# Fitting a nanobody to a bacterial helix-turn-helix regulator

An arginine stood out on one helix of the target, a bacterial helix-turn-helix transcriptional regulator, offering both a positive charge and a long stem to pack against. The structures and binding effects described here are plausible, but all were computed and none measured.

Target sequence: MNDPQIEQKLIQVGQRLKALRKAKGYTNYEQFAYEHNIGRAQYGRYEKGSDLRLSSLFKVLQAMDISPEEFFREGFEEIGKNDK

Starting nanobody: QVQLQESGGGLVAAGGSLRLSCAASGNIFNIIFMGWYRQAPGKERELVASISSSGSTHYADSVKGRFTISRDNAKNTVYLAMASLKPEDTAVYYCAALDLSLVSVKDFGGSAYHYWGQGTQVTVSS

Predicted starting complex, target first:
């Protein structure tokens, strides 16, 4: 994956996951992953902008109590626009 | 900006009930989590309950089965129904909100919630 716009979107996803985890009271991402039966090292990489399968994202969003619509509601509509 | 205003606190006997309200105003479209925190004297704030814009809820273990968080989207108001109150529930209760539009722009350190109310006192006498 070498498209900078796509990599930027993945970083945005990771930053949002980190913020939502903290909002739910988890200061330690490994504890969050463990409690929700998500691979700890794998989840840590998601927060840092690693690519992930759609099914993995849905599992994380389910653990966050967030719908995909809510998660993507703001901040992603500007990516991919070249004439702005 | 978003403003949060709590109401409904007060003095109540143990075993009693109270209902807290938190009215949100301003640019609330991107508020995707709202929650109630409480802070007893000399203690840190702790999460009591949270609710997403879609209605999904989460509760601290200490209040499960006694407290219910709900929302009225038409009034932009979140409620905390507190039943079977105990003296250890005595605290200042704060409403908080997470603004999705601020998540990618700012790191708020140890707290992810961006807006806070002034707090409402709940006192449970034995």

Numbering is sequential along each chain and follows no antibody scheme. Initially, the binder's CDR1 loop met target Leu20, Ile66, Arg73 and Glu74, CDR2 met Asp65 and Glu70, and CDR3 lay along the stretch from Gln15 to Ala23. Each trial mutated the best binder so far, called the reference.

## Trial 1: His58Asn, Leu100Tyr, Asp107Asn

Binder Leu100 rested on target Arg16, while His58 and Asp107 grazed target Lys24 and Lys22, respectively. Predicted affinity fell. No reliable pose emerged, so contacts could not explain the loss.

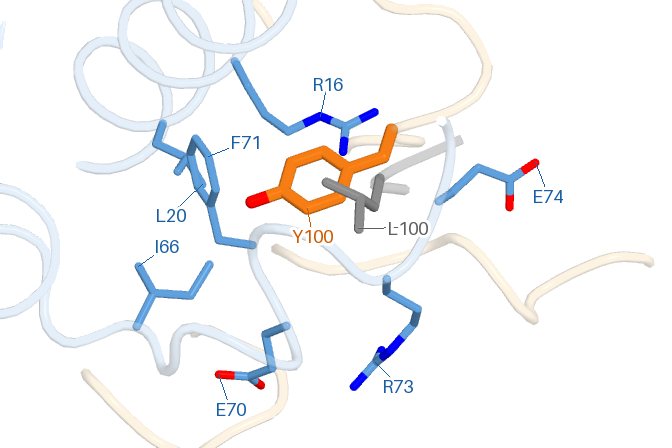
Leu100Tyr, with the old side chain gray, the new one orange, and target residues including Arg16 and Arg73 blue. These views use one predicted model apiece and draw its polar contacts as dashes; the description keeps to bonds found in a majority of the models.

## Trial 2: Leu98Glu, Leu100Val, Tyr113Ala

Binder Leu98 skimmed target Ala19, Leu20 and Ala23, Leu100 met target Arg16, and Tyr113 covered target Ala23. The variant came out behind in the prediction, without a dependable pose. A charge beside nonpolar residues, or the smaller side chains, may have been costly.

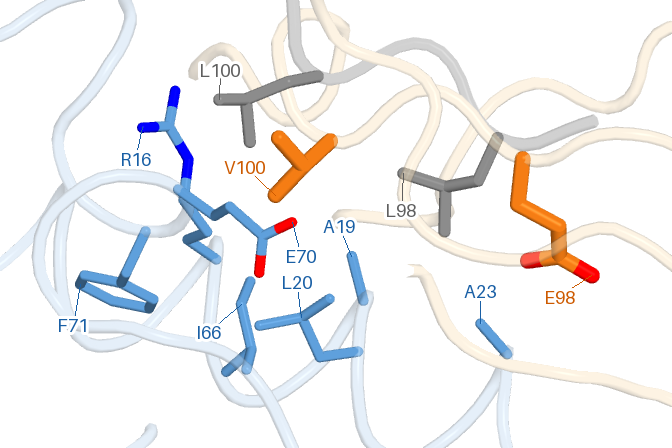
Leu100Val and Leu98Glu near target Arg16, Ala19, Leu20 and Ala23.

## Trial 3: Ser56Arg, Leu100Asn

Binder Ser56 lay against target Asp65, and Leu100 against target Arg16. The pair of mutations was computed to be unfavorable. The binder's placement was too uncertain to show why.

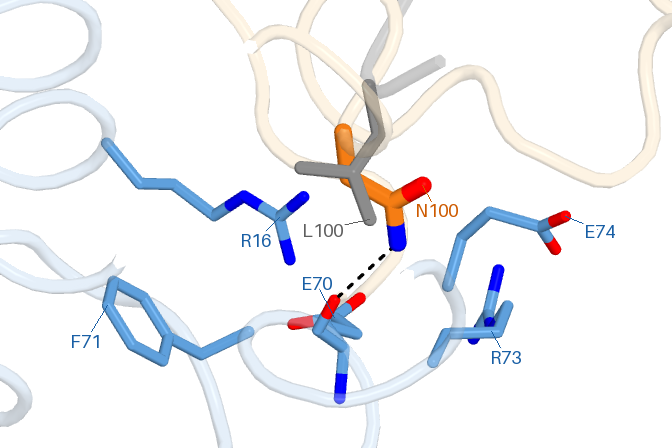
Leu100Asn near target Arg16, Arg73 and Glu74.

## Trial 4: Leu98Trp, Ser104Asp

In CDR3, Leu98 only brushed target Ala19, Leu20 and Ala23, and Ser104 hardly reached target Gln15. Predicted affinity rose sharply, and this design became the reference.

Trp98 packed against all three nonpolar residues, while Asp104 formed a hydrogen bond to target Gln12 and a salt bridge with target Arg16. Binder Asn30 and Leu100 also gained contact with target Arg73. Small alanines probably left room for the broad indole ring, and the carboxylate complemented arginine's charge, but the two contributions could not be separated.

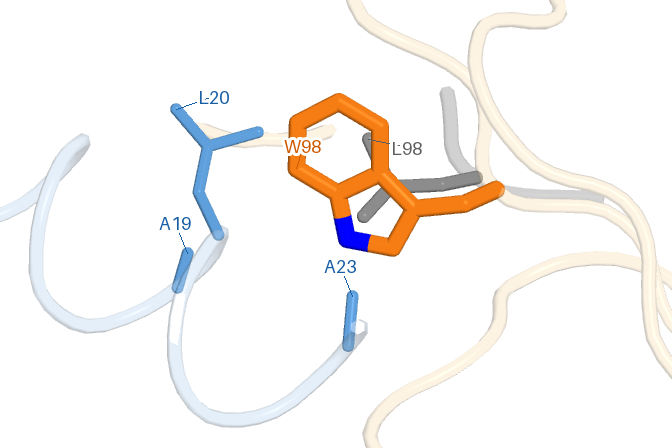
Leu98Trp beside target Ala19, Leu20 and Ala23.

## Trial 5: Leu100Tyr, Ala112Asn

Binder Leu100 now touched target Arg16, Arg73 and Glu74, and Ala112 touched target Lys22. This variant came out behind in the prediction.

Tyr100 hydrogen-bonded to target Arg16 and the Phe71 backbone and packed widely. However, Asn112 made no lasting contact, and CDR1 lost bonds to target Arg73 and Glu74. Accommodating the ring may have disturbed the neighboring loop.

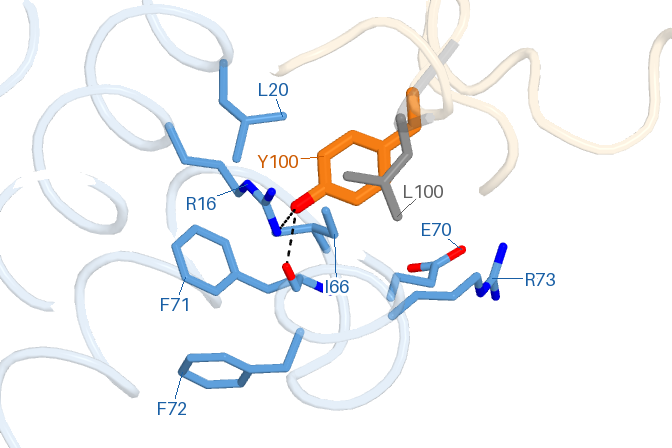
Leu100Tyr among target Arg16, Leu20, Ile66, Glu70 and Phe71.

## Trial 6: Ile32Val, Tyr113Arg

Binder Ile32 leaned on target Ile66 and Glu70, while Tyr113 covered target Ala23 and bonded to its backbone. Predicted affinity fell steeply, and no trustworthy pose remained. Reduced packing, or a positive charge near the target's lysines, could have contributed.

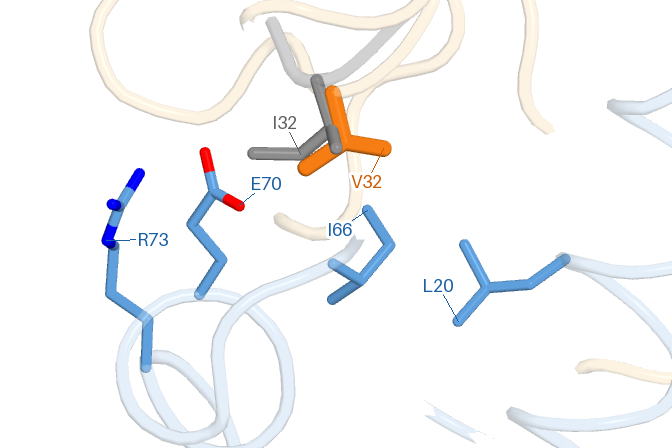
Ile32Val near target Ile66 and Glu70.

## Trial 7: Asn30His, Trp98Ile

Binder Asn30 hydrogen-bonded to target Arg73 and Glu74, and Trp98 spanned target Ala19, Leu20 and Ala23. The change was computed to be strongly unfavorable. Of these partners, His30 kept only Glu74 and Ile98 only Ala23, suggesting that a lost bond, a less covered helix, or both mattered.

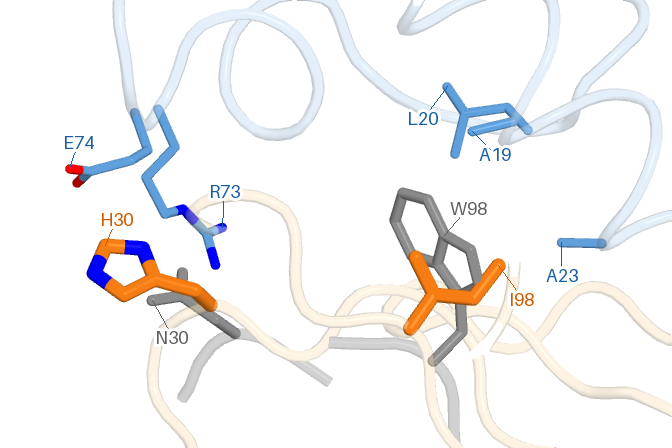
Trp98Ile and Asn30His with target Ala19, Leu20, Ala23, Arg73 and Glu74.

## Trial 8: Ile32Met, Leu100Tyr, Ser101Asn

Binder Ile32 met target Ile66 and Glu70, Leu100 met target Arg16, Arg73 and Glu74, and Ser101 shared that glutamate. The prediction put this variant far behind. Without a reliable pose, the cause stayed open.

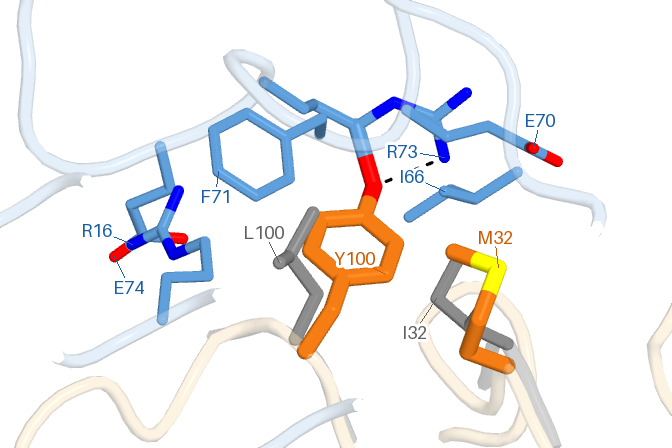
Leu100Tyr and Ile32Met near target Arg16, Ile66 and Glu70.

## Trial 9: Val103Leu, Lys106Asn

Binder Val103 rested on target Arg16, whereas Lys106 had no regular partner. Predicted affinity was essentially unchanged, and the reference stayed.

The longer Leu103 also reached target Ala19, and Asn106 remained free. CDR2 gained hydrogen bonds, but binder Ile32 and Leu100 lost some packing, so the effects may have canceled.

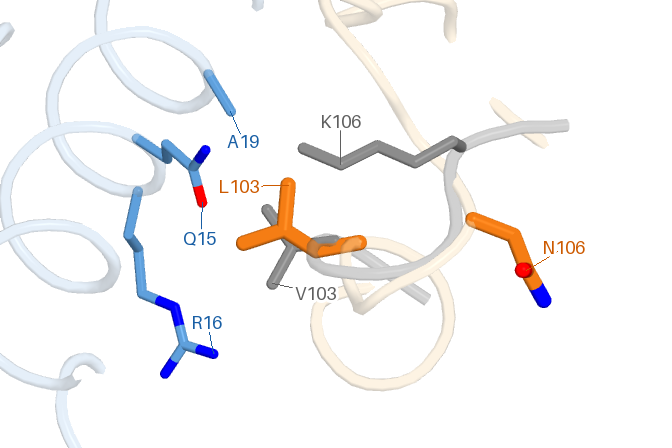
Val103Leu and Lys106Asn with target Gln15, Arg16 and Ala19.

## Trial 10: Leu100Gln, Ser101Asn

Both original residues touched target Glu74, and Leu100 also lay against target Arg16 and Arg73. Predicted affinity fell markedly, leaving no dependable pose. Polar amides perhaps suited the hydrocarbon stems of these charged residues poorly.

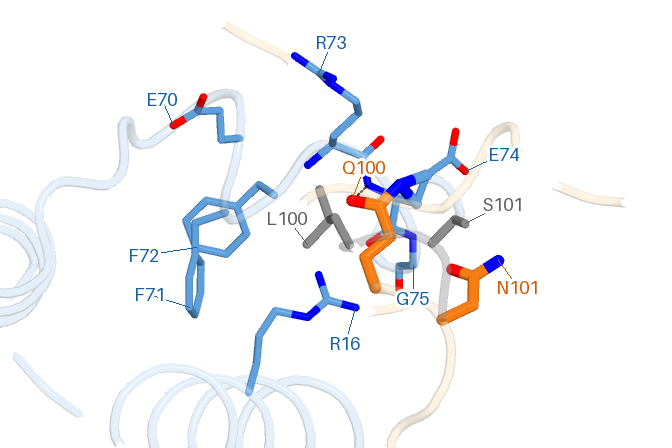
Leu100Gln and Ser101Asn near target Arg16, Arg73 and Glu74.

## Trial 11: Phe29Glu, Ser50Lys

Binder Phe29 held target Arg73 through packing and a backbone hydrogen bond, while Ser50 grazed target Ala23. The variant came out far behind in the prediction.

Glu29 kept the backbone bond but sat near target Glu74, probably causing repulsion. Lys50 bonded to the target Ala23 backbone, yet the binder shifted, and its His58 lost hold of target Lys24.

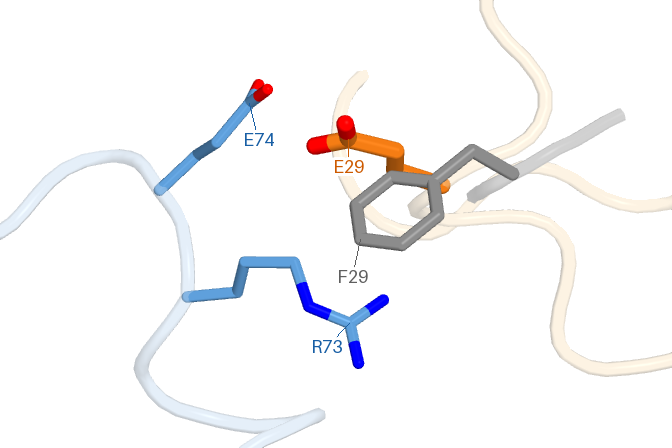
Phe29Glu beside target Arg73 and Glu74.

## Trial 12: Ile32Thr, Asp104Ser

Binder Ile32 packed against target Ile66 and Glu70, and Asp104 engaged target Gln12 and Arg16. Replacing them was computed to be unfavorable. Thr32 hydrogen-bonded to target Glu70, while Ser104 had no stable partner. New hydrogen bonds apparently did not repay the lost packing and salt bridge.

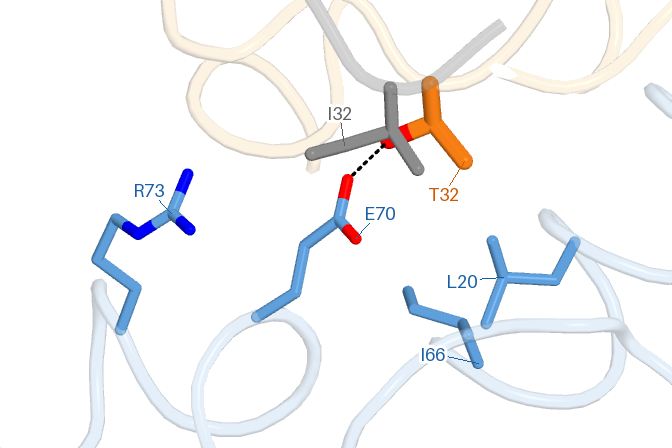
Ile32Thr near target Leu20, Ile66 and Glu70.

## Trial 13: Phe33Leu, Ser101Leu

Binder Phe33 touched target Leu20, Ala23 and Lys24, and Ser101 touched target Glu74. Predicted affinity fell.

Leu33 retained only target Lys24. Leu101 still met target Glu74, but binder Asn30 lost its bonds to that residue and Arg73. Either reduced packing or disturbance of CDR1 could have been responsible.

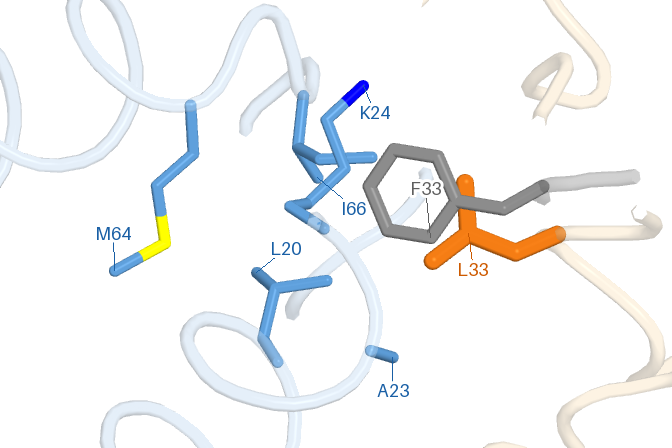
Phe33Leu near target Leu20, Ala23 and Lys24.

## Trial 14: Ser52Tyr, Ser53Arg

These CDR2 serines hydrogen-bonded to target Asp65 and Glu70, respectively. Their replacement was computed to be highly unfavorable.

Tyr52 contacted target Asp65, Ile66 and Glu70. Arg53 formed a salt bridge with target Glu70 but approached the like-charged Arg73, and binder Ile32, Ser56 and His58 lost packing. Crowding and repulsion plausibly outweighed the new contacts.

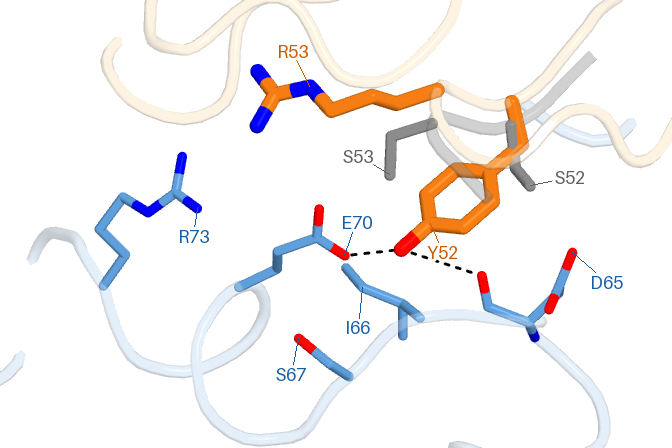
Ser52Tyr and Ser53Arg with target Asp65, Ile66, Glu70 and Arg73.

## Trial 15: Leu100Ala, Ser101Thr

Binder Leu100 sat among target Arg16, Arg73 and Glu74, with Ser101 also against the glutamate. The variant finished far behind in the prediction and could not be placed reliably. Alanine may have been too short to supply leucine's packing, though threonine's effect was not separable.

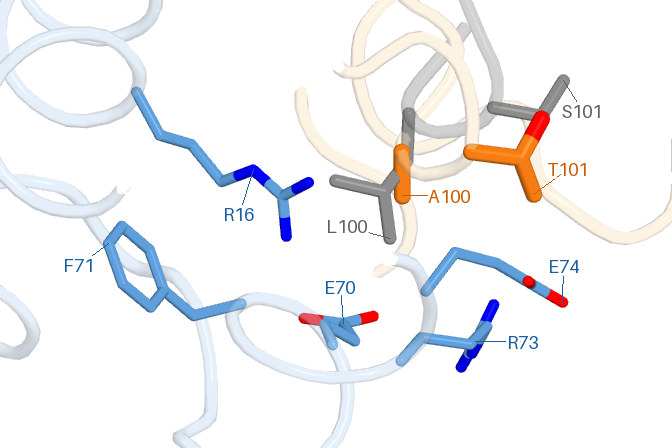
Leu100Ala and Ser101Thr near target Arg16, Arg73 and Glu74.

## Trial 16: His58Asn, Phe108Val

Binder His58 bonded to the target Lys24 backbone and packed against Lys24 and Tyr26, while Phe108 had no persistent target contact. The variant came out ahead in the prediction and became the reference.

Asn58 preserved the hydrogen bond, and Val108 found no partner, so the contacts did not explain the gain. His58Asn had also appeared in trial 1, a reminder that a losing combination does not condemn each member.

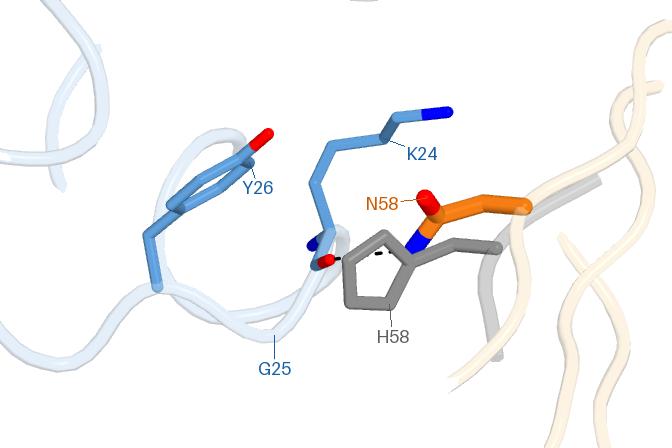
His58Asn beside target Lys24, Gly25 and Tyr26.

## Trial 17: Phe29Tyr, Ser50Arg, Asp104Val

Binder Phe29 lay on target Arg73, Ser50 lacked a steady partner, and Asp104 held target Gln12 and Arg16. Predicted affinity fell sharply.

Tyr29 kept the old contacts. Arg50 bonded to the target Lys24 backbone but brought like charges together, and Val104 merely brushed target Gln15. Repulsion and the missing salt bridge were the likeliest costs.

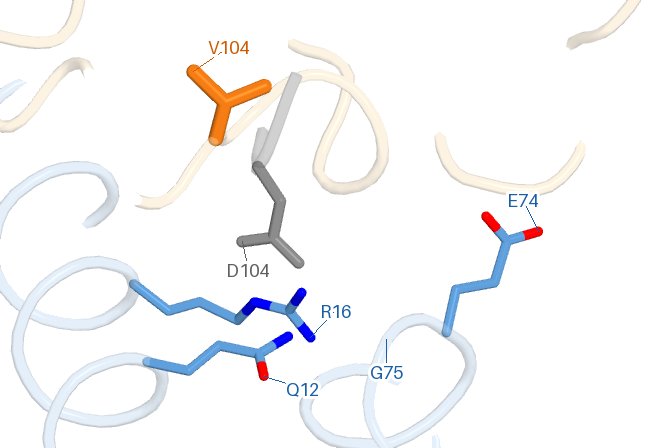
Asp104Val near target Gln12 and Arg16.

## Trial 18: Phe33Ile, Ser54Gly, Lys106Thr

Binder Phe33 now touched target Leu20, Lys24 and Asp65, while binder Ser54 and Lys106 made no lasting contact. The combination was computed to be favorable, and all three mutations entered the reference.

Ile33 packed against target Ala23, Gly54 grazed target Asp65, and Thr106 stayed free. Binder Ser50 gained a bond to the target Lys24 backbone, and Ser52 one to target Asp65. Smaller residues may have let CDR2 settle closer, although the loss in trial 13, which included Leu33, cautioned against crediting size alone.

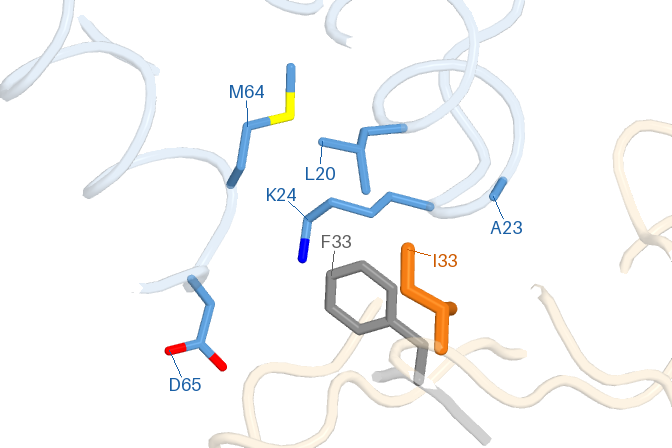
Phe33Ile among target Leu20, Ala23, Lys24 and Asp65.

## Trial 19: Trp98Leu, Val105Leu

Binder Trp98 covered target Ala19, Leu20 and Ala23, and Val105 had no regular target contact. The variant came out behind in the prediction.

Leu98 reached the same three residues, and Leu105 remained unengaged, but binder Asn30 and Leu100 lost target Arg73. Both had gained that contact when Trp98 arrived, suggesting that the large ring also supported neighboring interactions.

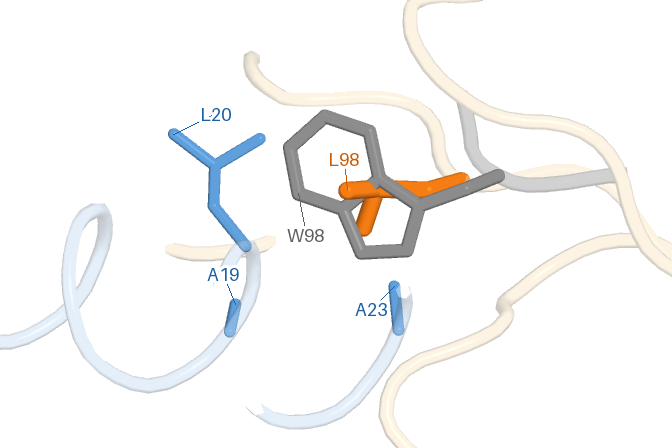
Trp98Leu beside target Ala19, Leu20 and Ala23.

## The resulting design

The best design came from trial 18 and stood far ahead of the start in predicted affinity, with a confidently modelled interface. It carried Phe33Ile, Ser54Gly, His58Asn, Leu98Trp, Ser104Asp, Lys106Thr and Phe108Val.

Final nanobody: QVQLQESGGGLVAAGGSLRLSCAASGNIFNIIIMGWYRQAPGKERELVASISSGGSTNYADSVKGRFTISRDNAKNTVYLAMASLKPEDTAVYYCAAWDLSLVDVTDVGGSAYHYWGQGTQVTVSS

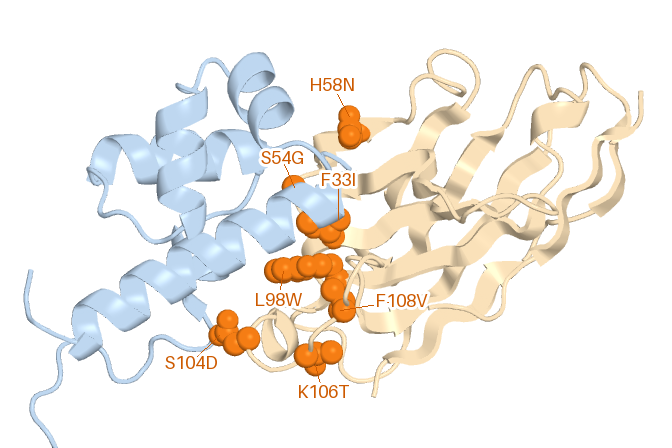
The final complex, with the target pale blue, the binder pale orange, and side chains that differ from the start as orange spheres.

## What the target wanted from a binder

In CDR3, the predictions favored a broad aromatic at position 98 over target Ala19, Leu20 and Ala23, and an aspartate at 104 facing target Gln12 and Arg16. They also favored keeping Tyr113 on target Ala23 and a medium-sized nonpolar leucine at 100 against target Arg16 and Arg73. Every variant replacing Leu100 lost ground, although none changed it alone.

In CDR1, the preferred design kept aromatic Phe29 on target Arg73 and polar Asn30 bonded to target Arg73 and Glu74, with isoleucines at 32 and 33 for packing. In CDR2, it used compact hydrogen-bonding residues: Ser52, Ser53 and Ser56 toward target Asp65 and Glu70, and Ser50 and Asn58 toward the target Lys24 backbone.

The predictions disfavored combinations that put an acid at binder position 29, a positive charge at 50 or 113, or bulky residues at 52 and 53. On this surface of mixed charges, they favored matching each side chain to its whole neighborhood, since a new bond could bring a like charge close or displace contacts nearby.